Scientist: The target is a POTRA domain-containing protein from Proteus: MHKFKKIHLFCFVLLLFSKNSFSLNNESVNNNCFLINKIDLIGSNLLDYRSKSKIISPYLQQCLTSNKIKKIAELITHNYIKKGYVTSQAIIEEQEISNHKLVIKIIEGRIKDISINGVSSRLVDIIFPSFKGAILNLRELEHGLEQLNRLTTSQYTLDIKPSDSVGYSSIFIVQNNKKLLLKIN

The starting minibinder is: MSEMEELFFLYYEFQQKLKEVKTREEKEALYEKYKASVYKVLGGEFTDDAKEYFKELEKKLFGN

Colleague: All structures and binding changes here are computed, with no measurement to confirm them.

Scientist: The first step swaps binder E3->F and Y53->W. E3 has no steady contact, while Y53 rests on target F10 and C11. Could this weaken binding?

Colleague: Unlikely; predicted binding stays similar, so the starting design remains the current lead. F3 finds no partner, and W53 moves to target F12 as the binder shifts, apparently an even trade.

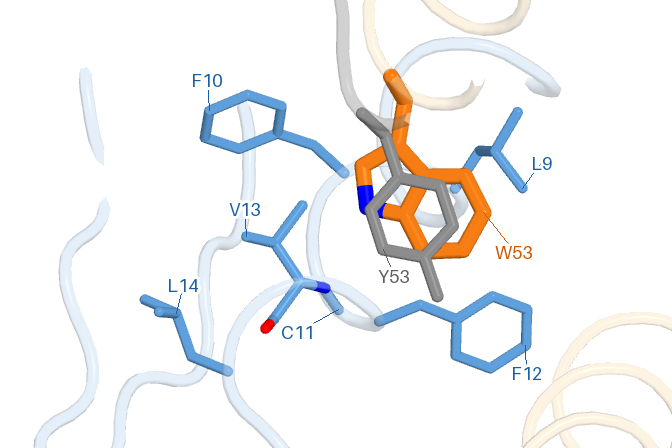
Y53->W near target F10, C11 and F12, with the old side chain gray, the new one orange and target residues blue. Each close-up shows one of several predicted models, with close polar atoms joined by dashes; the text goes by what most predictions agree on, which may be fewer bonds.

Scientist: Sort M4->Y with L42->Q as stronger, weaker or unchanged. M4 touches target K6; L42 has no lasting partner.

Colleague: Much weaker, by prediction. No reliable binding position emerges, so neither swap can be singled out.

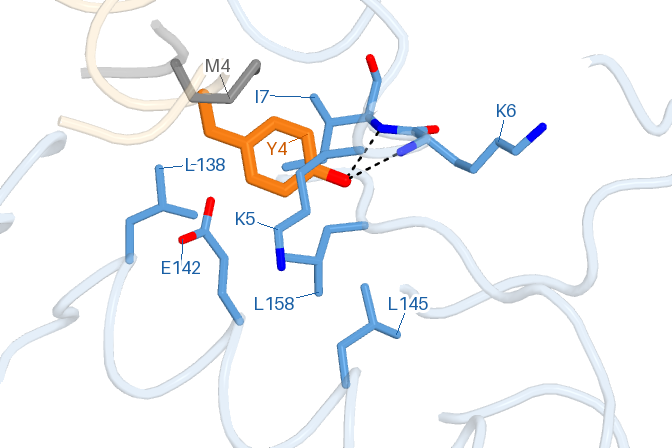
M4->Y near target K5, K6 and I7.

Scientist: Do Y11->Q and D49->E push affinity up or down? Y11 lies against target V13 and L14, D49 against target I7.

Colleague: Down, in the model. Q11 keeps target L14 and hydrogen-bonds to the V13 backbone, while E49 only grazes target F10. The binder shifts, gaining some contacts, but its Y53 leaves F10. Glutamine may cover this greasy patch less well than a ring.

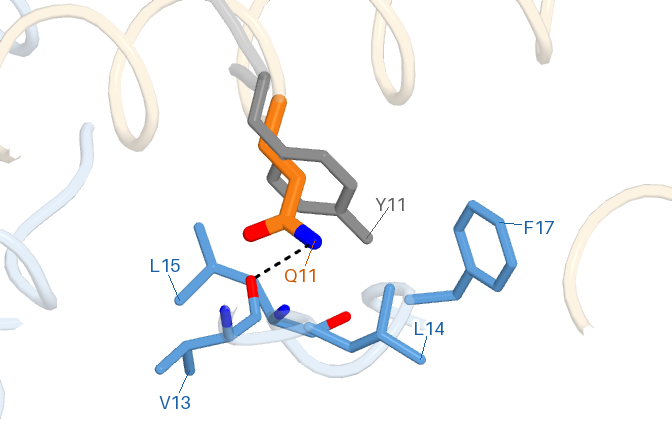
Y11->Q near target V13 and L14.

Scientist: Do M4->L, Y34->F and F54->Q hurt or help? M4 meets target K6, Y34 meets target F10, and F54 has no steady contact.

Colleague: They are predicted to hurt. L4 moves to target L138, and neither F34 nor Q54 holds a contact. Binder L42 gains target I7, but binder M1 loses target H78 and binder Y12 its hydrogen bond to target T77. Those losses may outweigh the gains.

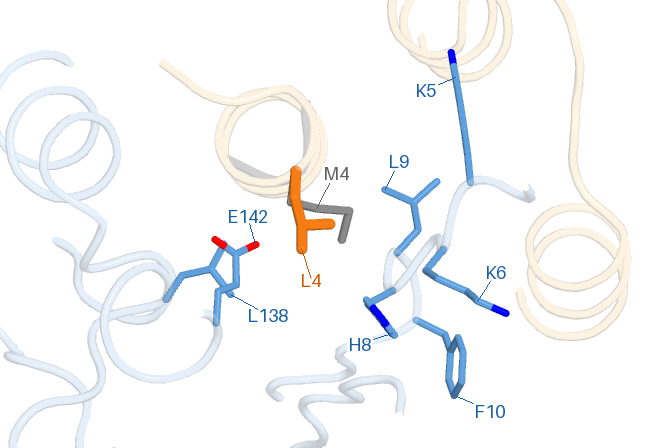
M4->L near target K6 and L138.

Scientist: What is expected of E5->Y, L7->A and E20->P? E5 touches target G84 and forms a salt bridge with target R139, L7 touches target F10, and E20 pairs with target K70.

Colleague: Probably greatly diminished binding, with no dependable model of the complex. Removing both acids rules out their salt bridges, and proline tends to disrupt helices; either could contribute.

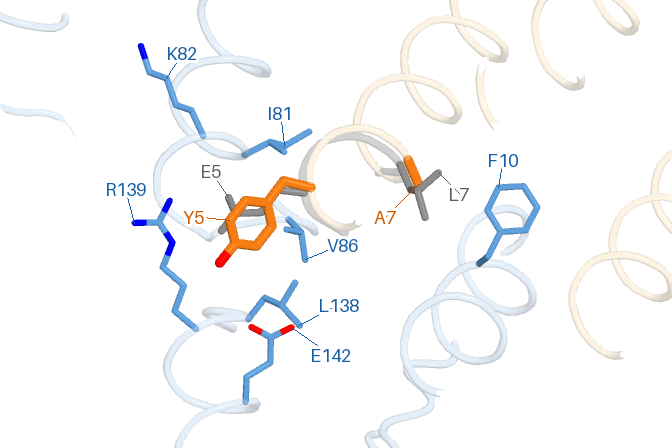
E5->Y and L7->A laid onto the earlier design's pose, near target F10 and R139.

Scientist: How does E20->K, D49->I and F54->A compare with the current lead? E20 pairs with target K70, D49 touches target I7, and F54 has no regular partner.

Colleague: It falls far short in predicted affinity, and its placement is uncertain. A lysine facing target K70 could turn attraction into repulsion, though the other swaps may matter too.

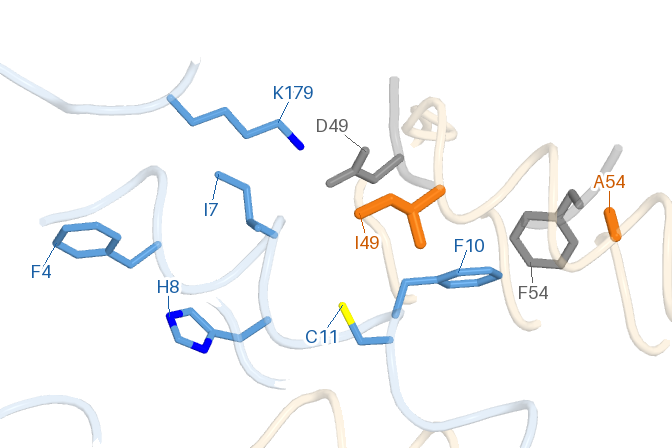
D49->I and F54->A near target I7 and F10.

Scientist: Could K19->R, E45->I and L57->R weaken the interaction? K19 brushes target N20, L57 brushes target L14, and E45 holds no contact.

Colleague: Yes, the prediction is far weaker, with no trustworthy arrangement. Such faint original contacts don't explain the drop.

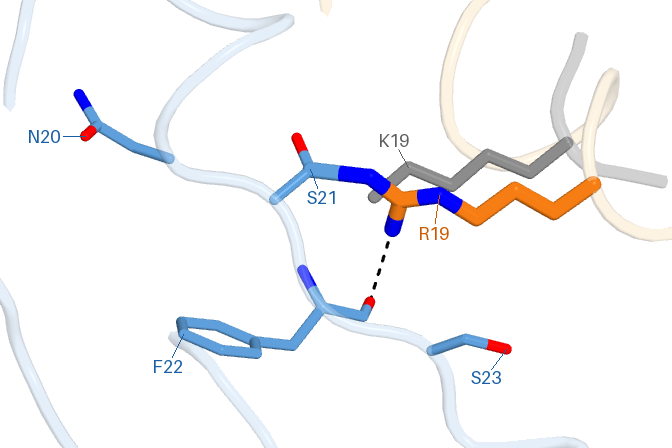
K19->R near target N20 and S21.

Scientist: Stronger, weaker or unchanged for E5->F, E45->H and K60->N? Only E5 has steady partners, target G84 and R139.

Colleague: Much weaker, as computed, without a credible bound structure. A ring cannot replace the charge pairing with R139, which is a plausible cause.

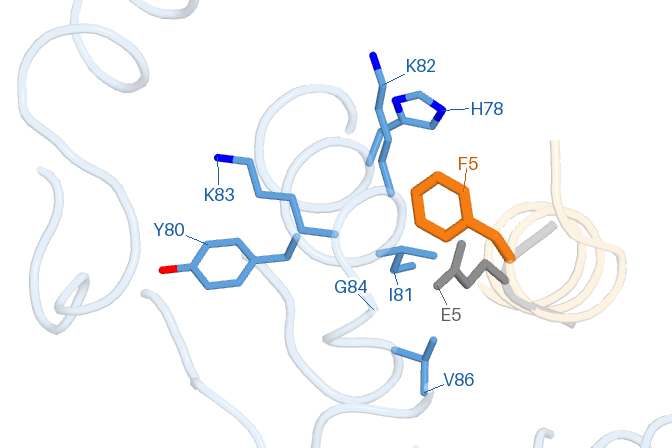
E5->F laid onto the earlier design's pose, near target I81, G84 and V86.

Scientist: Does affinity go up or down with K19->L and F54->L? K19 just reaches target N20, and F54 makes no stable contact.

Colleague: Up, the model says, so this becomes the current lead. The binder shifts, yet neither leucine holds the target, so their contacts don't explain the gain.

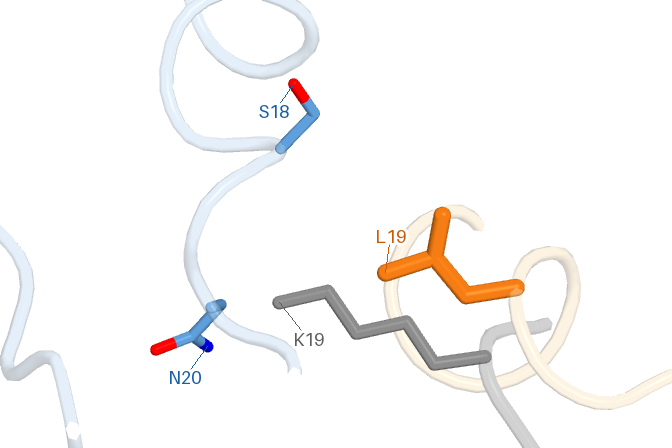
K19->L near target S18 and N20.

Scientist: Do F9->V and Y53->S help or hurt? F9 sits against target E74, H78 and I81, while Y53 now lacks a steady partner.

Colleague: They hurt badly in the prediction, leaving no convincing complex. Valine may be too small to span that stretch of target helix, though its effect isn't isolated.

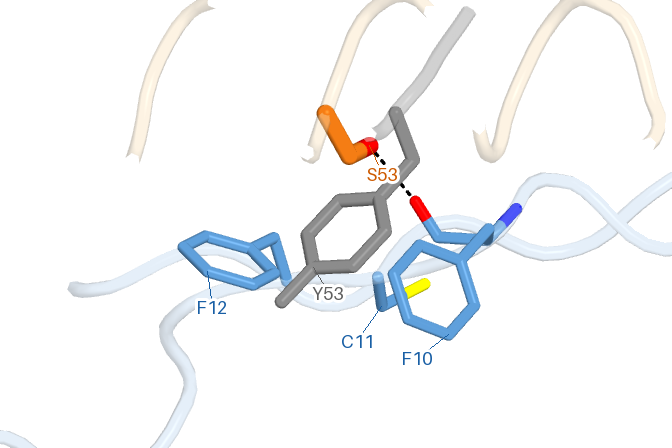
Y53->S near target F10, C11 and F12.

Scientist: What should we expect from F8->Y and F9->Y? F8 touches target V86, and F9 target E74, H78 and I81.

Colleague: Probably diminished binding. Y8 keeps V86, adds target L9 and F12, and hydrogen-bonds to the L9 backbone. Y9 keeps H78 and I81 but loses E74. Burying a hydroxyl at position 8 might cost more than the new contacts repay.

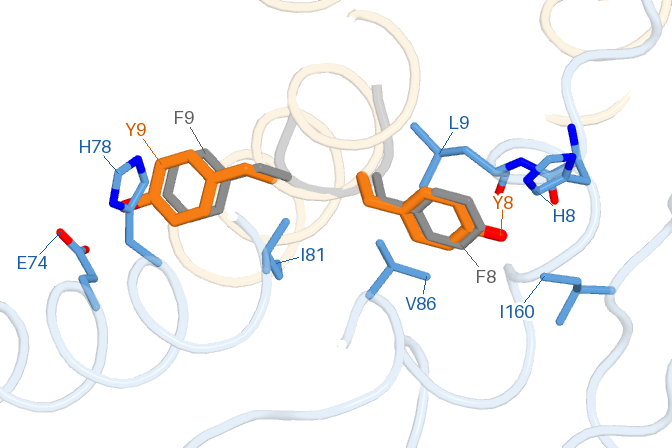
F8->Y and F9->Y near target L9, H78, I81 and V86.

Scientist: How does E5->D with D48->S measure up to the current lead? E5 contacts target G84 and R139; D48 skims target K183.

Colleague: It falls short in modelled affinity. D5 keeps the R139 salt bridge but trades G84 for target I81 as the binder shifts, and S48 has no steady contact. Charge alone may not suffice; glutamate's longer reach could matter.

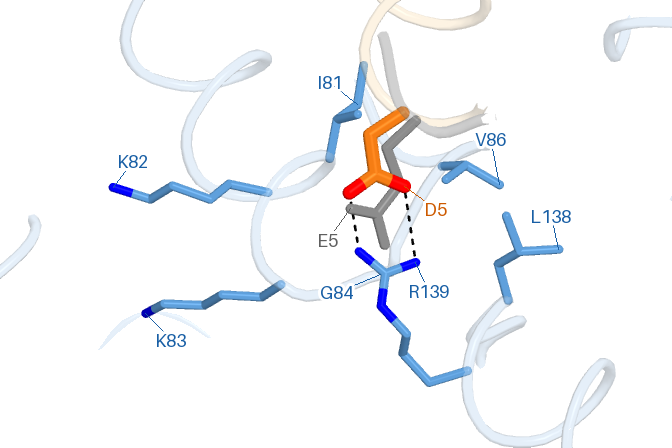
E5->D near target I81, G84 and R139.

Scientist: Could F8->Y with L42->P weaken binding? F8 rests on target V86, and L42 has no consistent partner.

Colleague: Yes, weakening is predicted. The binder shifts, with Y8 still on V86 and P42 unengaged. Both Y8 variants fare worse, hinting that the hydroxyl is unwelcome, but proline could also disturb the binder's second helix.

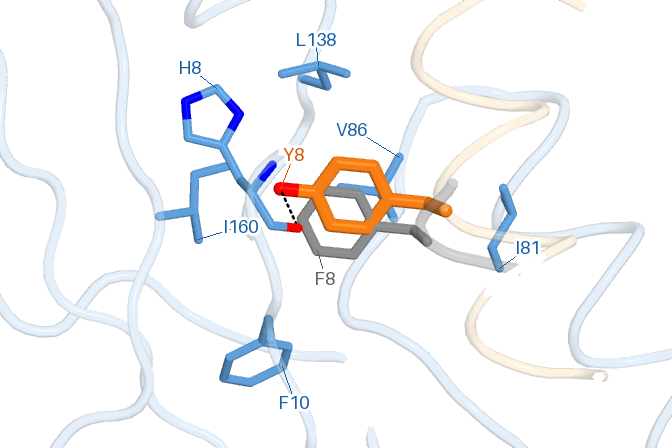
F8->Y near target I81 and V86.

Scientist: Which bin takes M4->L, F9->H and Q16->N: stronger, weaker or unchanged? M4 now touches target I7, F9 covers target E74, H78 and I81, and Q16 hydrogen-bonds to target N20.

Colleague: Far weaker, by calculation, and the binder's position is unresolved. Histidine is smaller and more polar than phenylalanine, and asparagine may not reach N20; either might contribute.

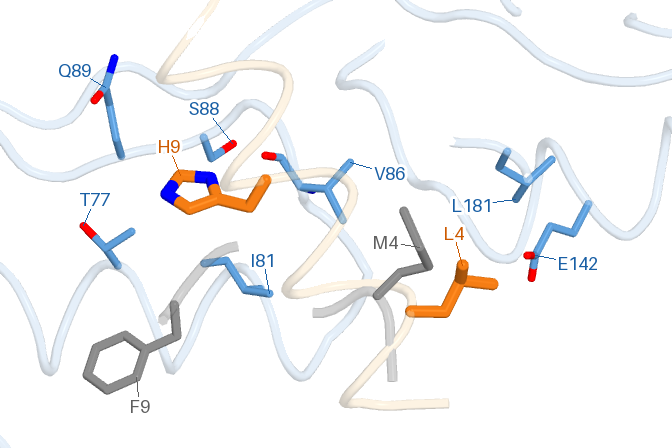
M4->L and F9->H near target T77, I81 and V86.

Scientist: Up or down for E3->Y, Y11->F and Q16->L? E3 grazes target K3, Y11 grazes target F12 and L15, and Q16 bonds to target N20.

Colleague: Predicted affinity goes sharply down, with no reliable placement. Leucine's side chain cannot hydrogen-bond, and both variants replacing Q16 do poorly, so it may matter, though it never changes alone.

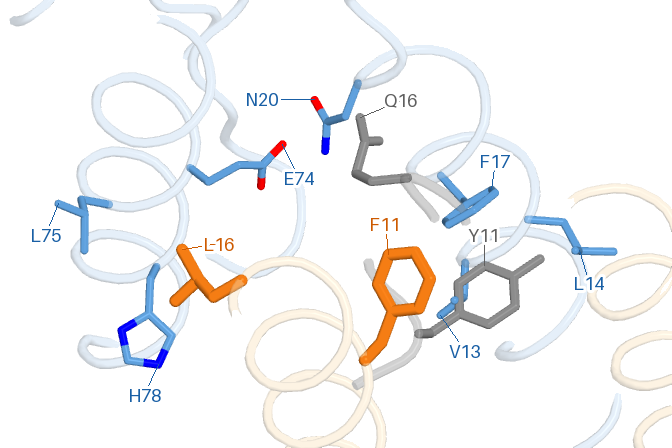
Y11->F and Q16->L near target V13, L14 and N20.

Scientist: Do F9->Y, Y11->F and E13->L hurt or help? F9 contacts target E74, H78 and I81, Y11 lightly meets target F12 and L15, and E13 sits near the like-charged target E74.

Colleague: They are expected to help, making this the current lead. Y9 holds target H78 and I81, F11 settles on F10, and L13 lies against E74. As the binder shifts, its E5 trades target G84 for I81 and V86, and its F8 gains target L9. Relieving charge repulsion is a plausible reason, since the other two swaps also appear in poorer variants, but E13->L isn't tested alone.

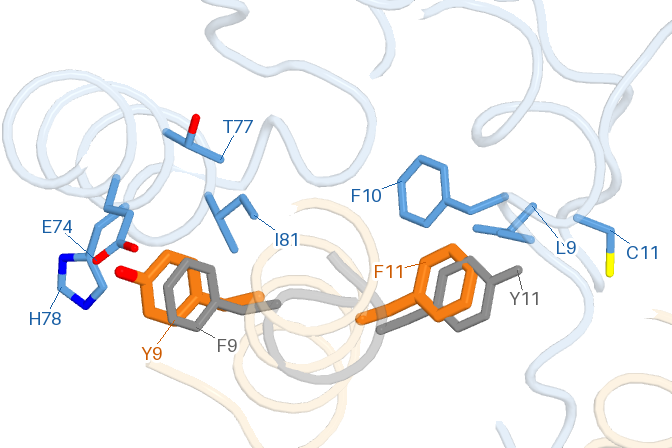
Y11->F and F9->Y near target F10, H78 and I81.

Scientist: What is the expected outcome of F8->N, Y53->W and E56->R? F8 touches target L9 and V86, Y53 now touches target I7, and E56 brushes target H8.

Colleague: Probably much poorer binding. N8 keeps only V86, W53 moves to target F10 and F12, and R56 still brushes H8. Binder Y9 gains a hydrogen bond to the target E74 backbone, but binder Y12 loses one to A73, and binder M1 and E5 lose target I81 and V86, respectively. Small, polar asparagine likely suits this hydrophobic spot poorly.

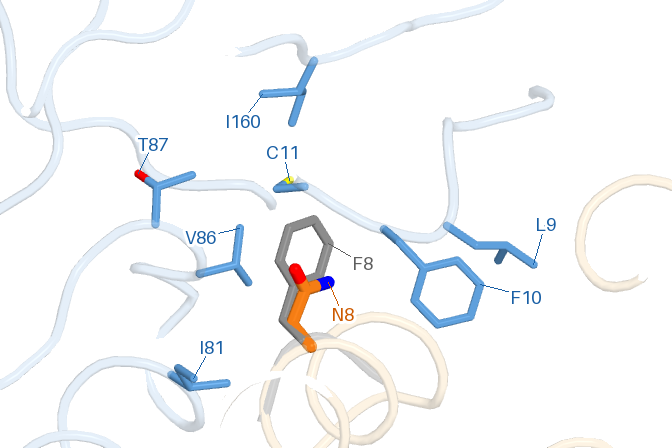
F8->N near target L9 and V86.

Scientist: Which design is best overall?

Colleague: The one carrying K19->L, F54->L, F9->Y, Y11->F and E13->L, predicted to bind far better than the start: MSEMEELFYLFYLFQQKLLEVKTREEKEALYEKYKASVYKVLGGEFTDDAKEYLKELEKKLFGN

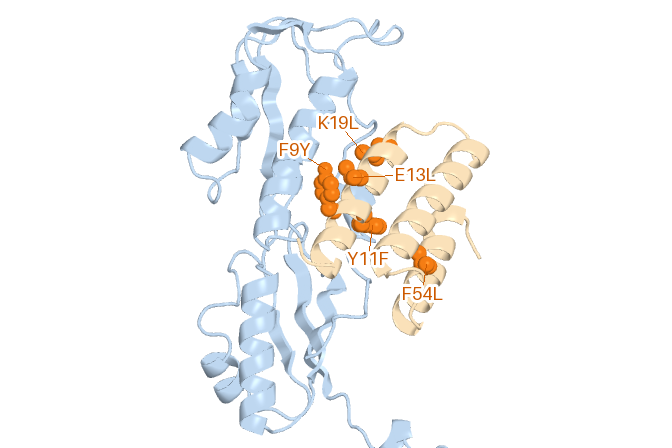
The final complex, with the target pale blue, the binder pale orange and changed side chains as orange spheres.

Scientist: What does this target want from a binder?

Colleague: The predictions favor an interface carried by the first helix. They prefer phenylalanine at 8 against target L9 and V86, a large aromatic at 9 against target H78 and I81, and a ring at 11 by target F10. Binder Y12, never swapped, hydrogen-bonds to target T77 and the A73 and A90 backbones. Glutamates at 5 and 20 pair with target R139 and K70, leucine at 13 suits target E74, and glutamine at 16, finally against target F17, seems worth keeping.

They disfavor losing those glutamates, placing an acid beside target E74, shrinking the rings at 8 and 9, and putting proline in helices. Since swaps always come in groups, each preference remains an inference.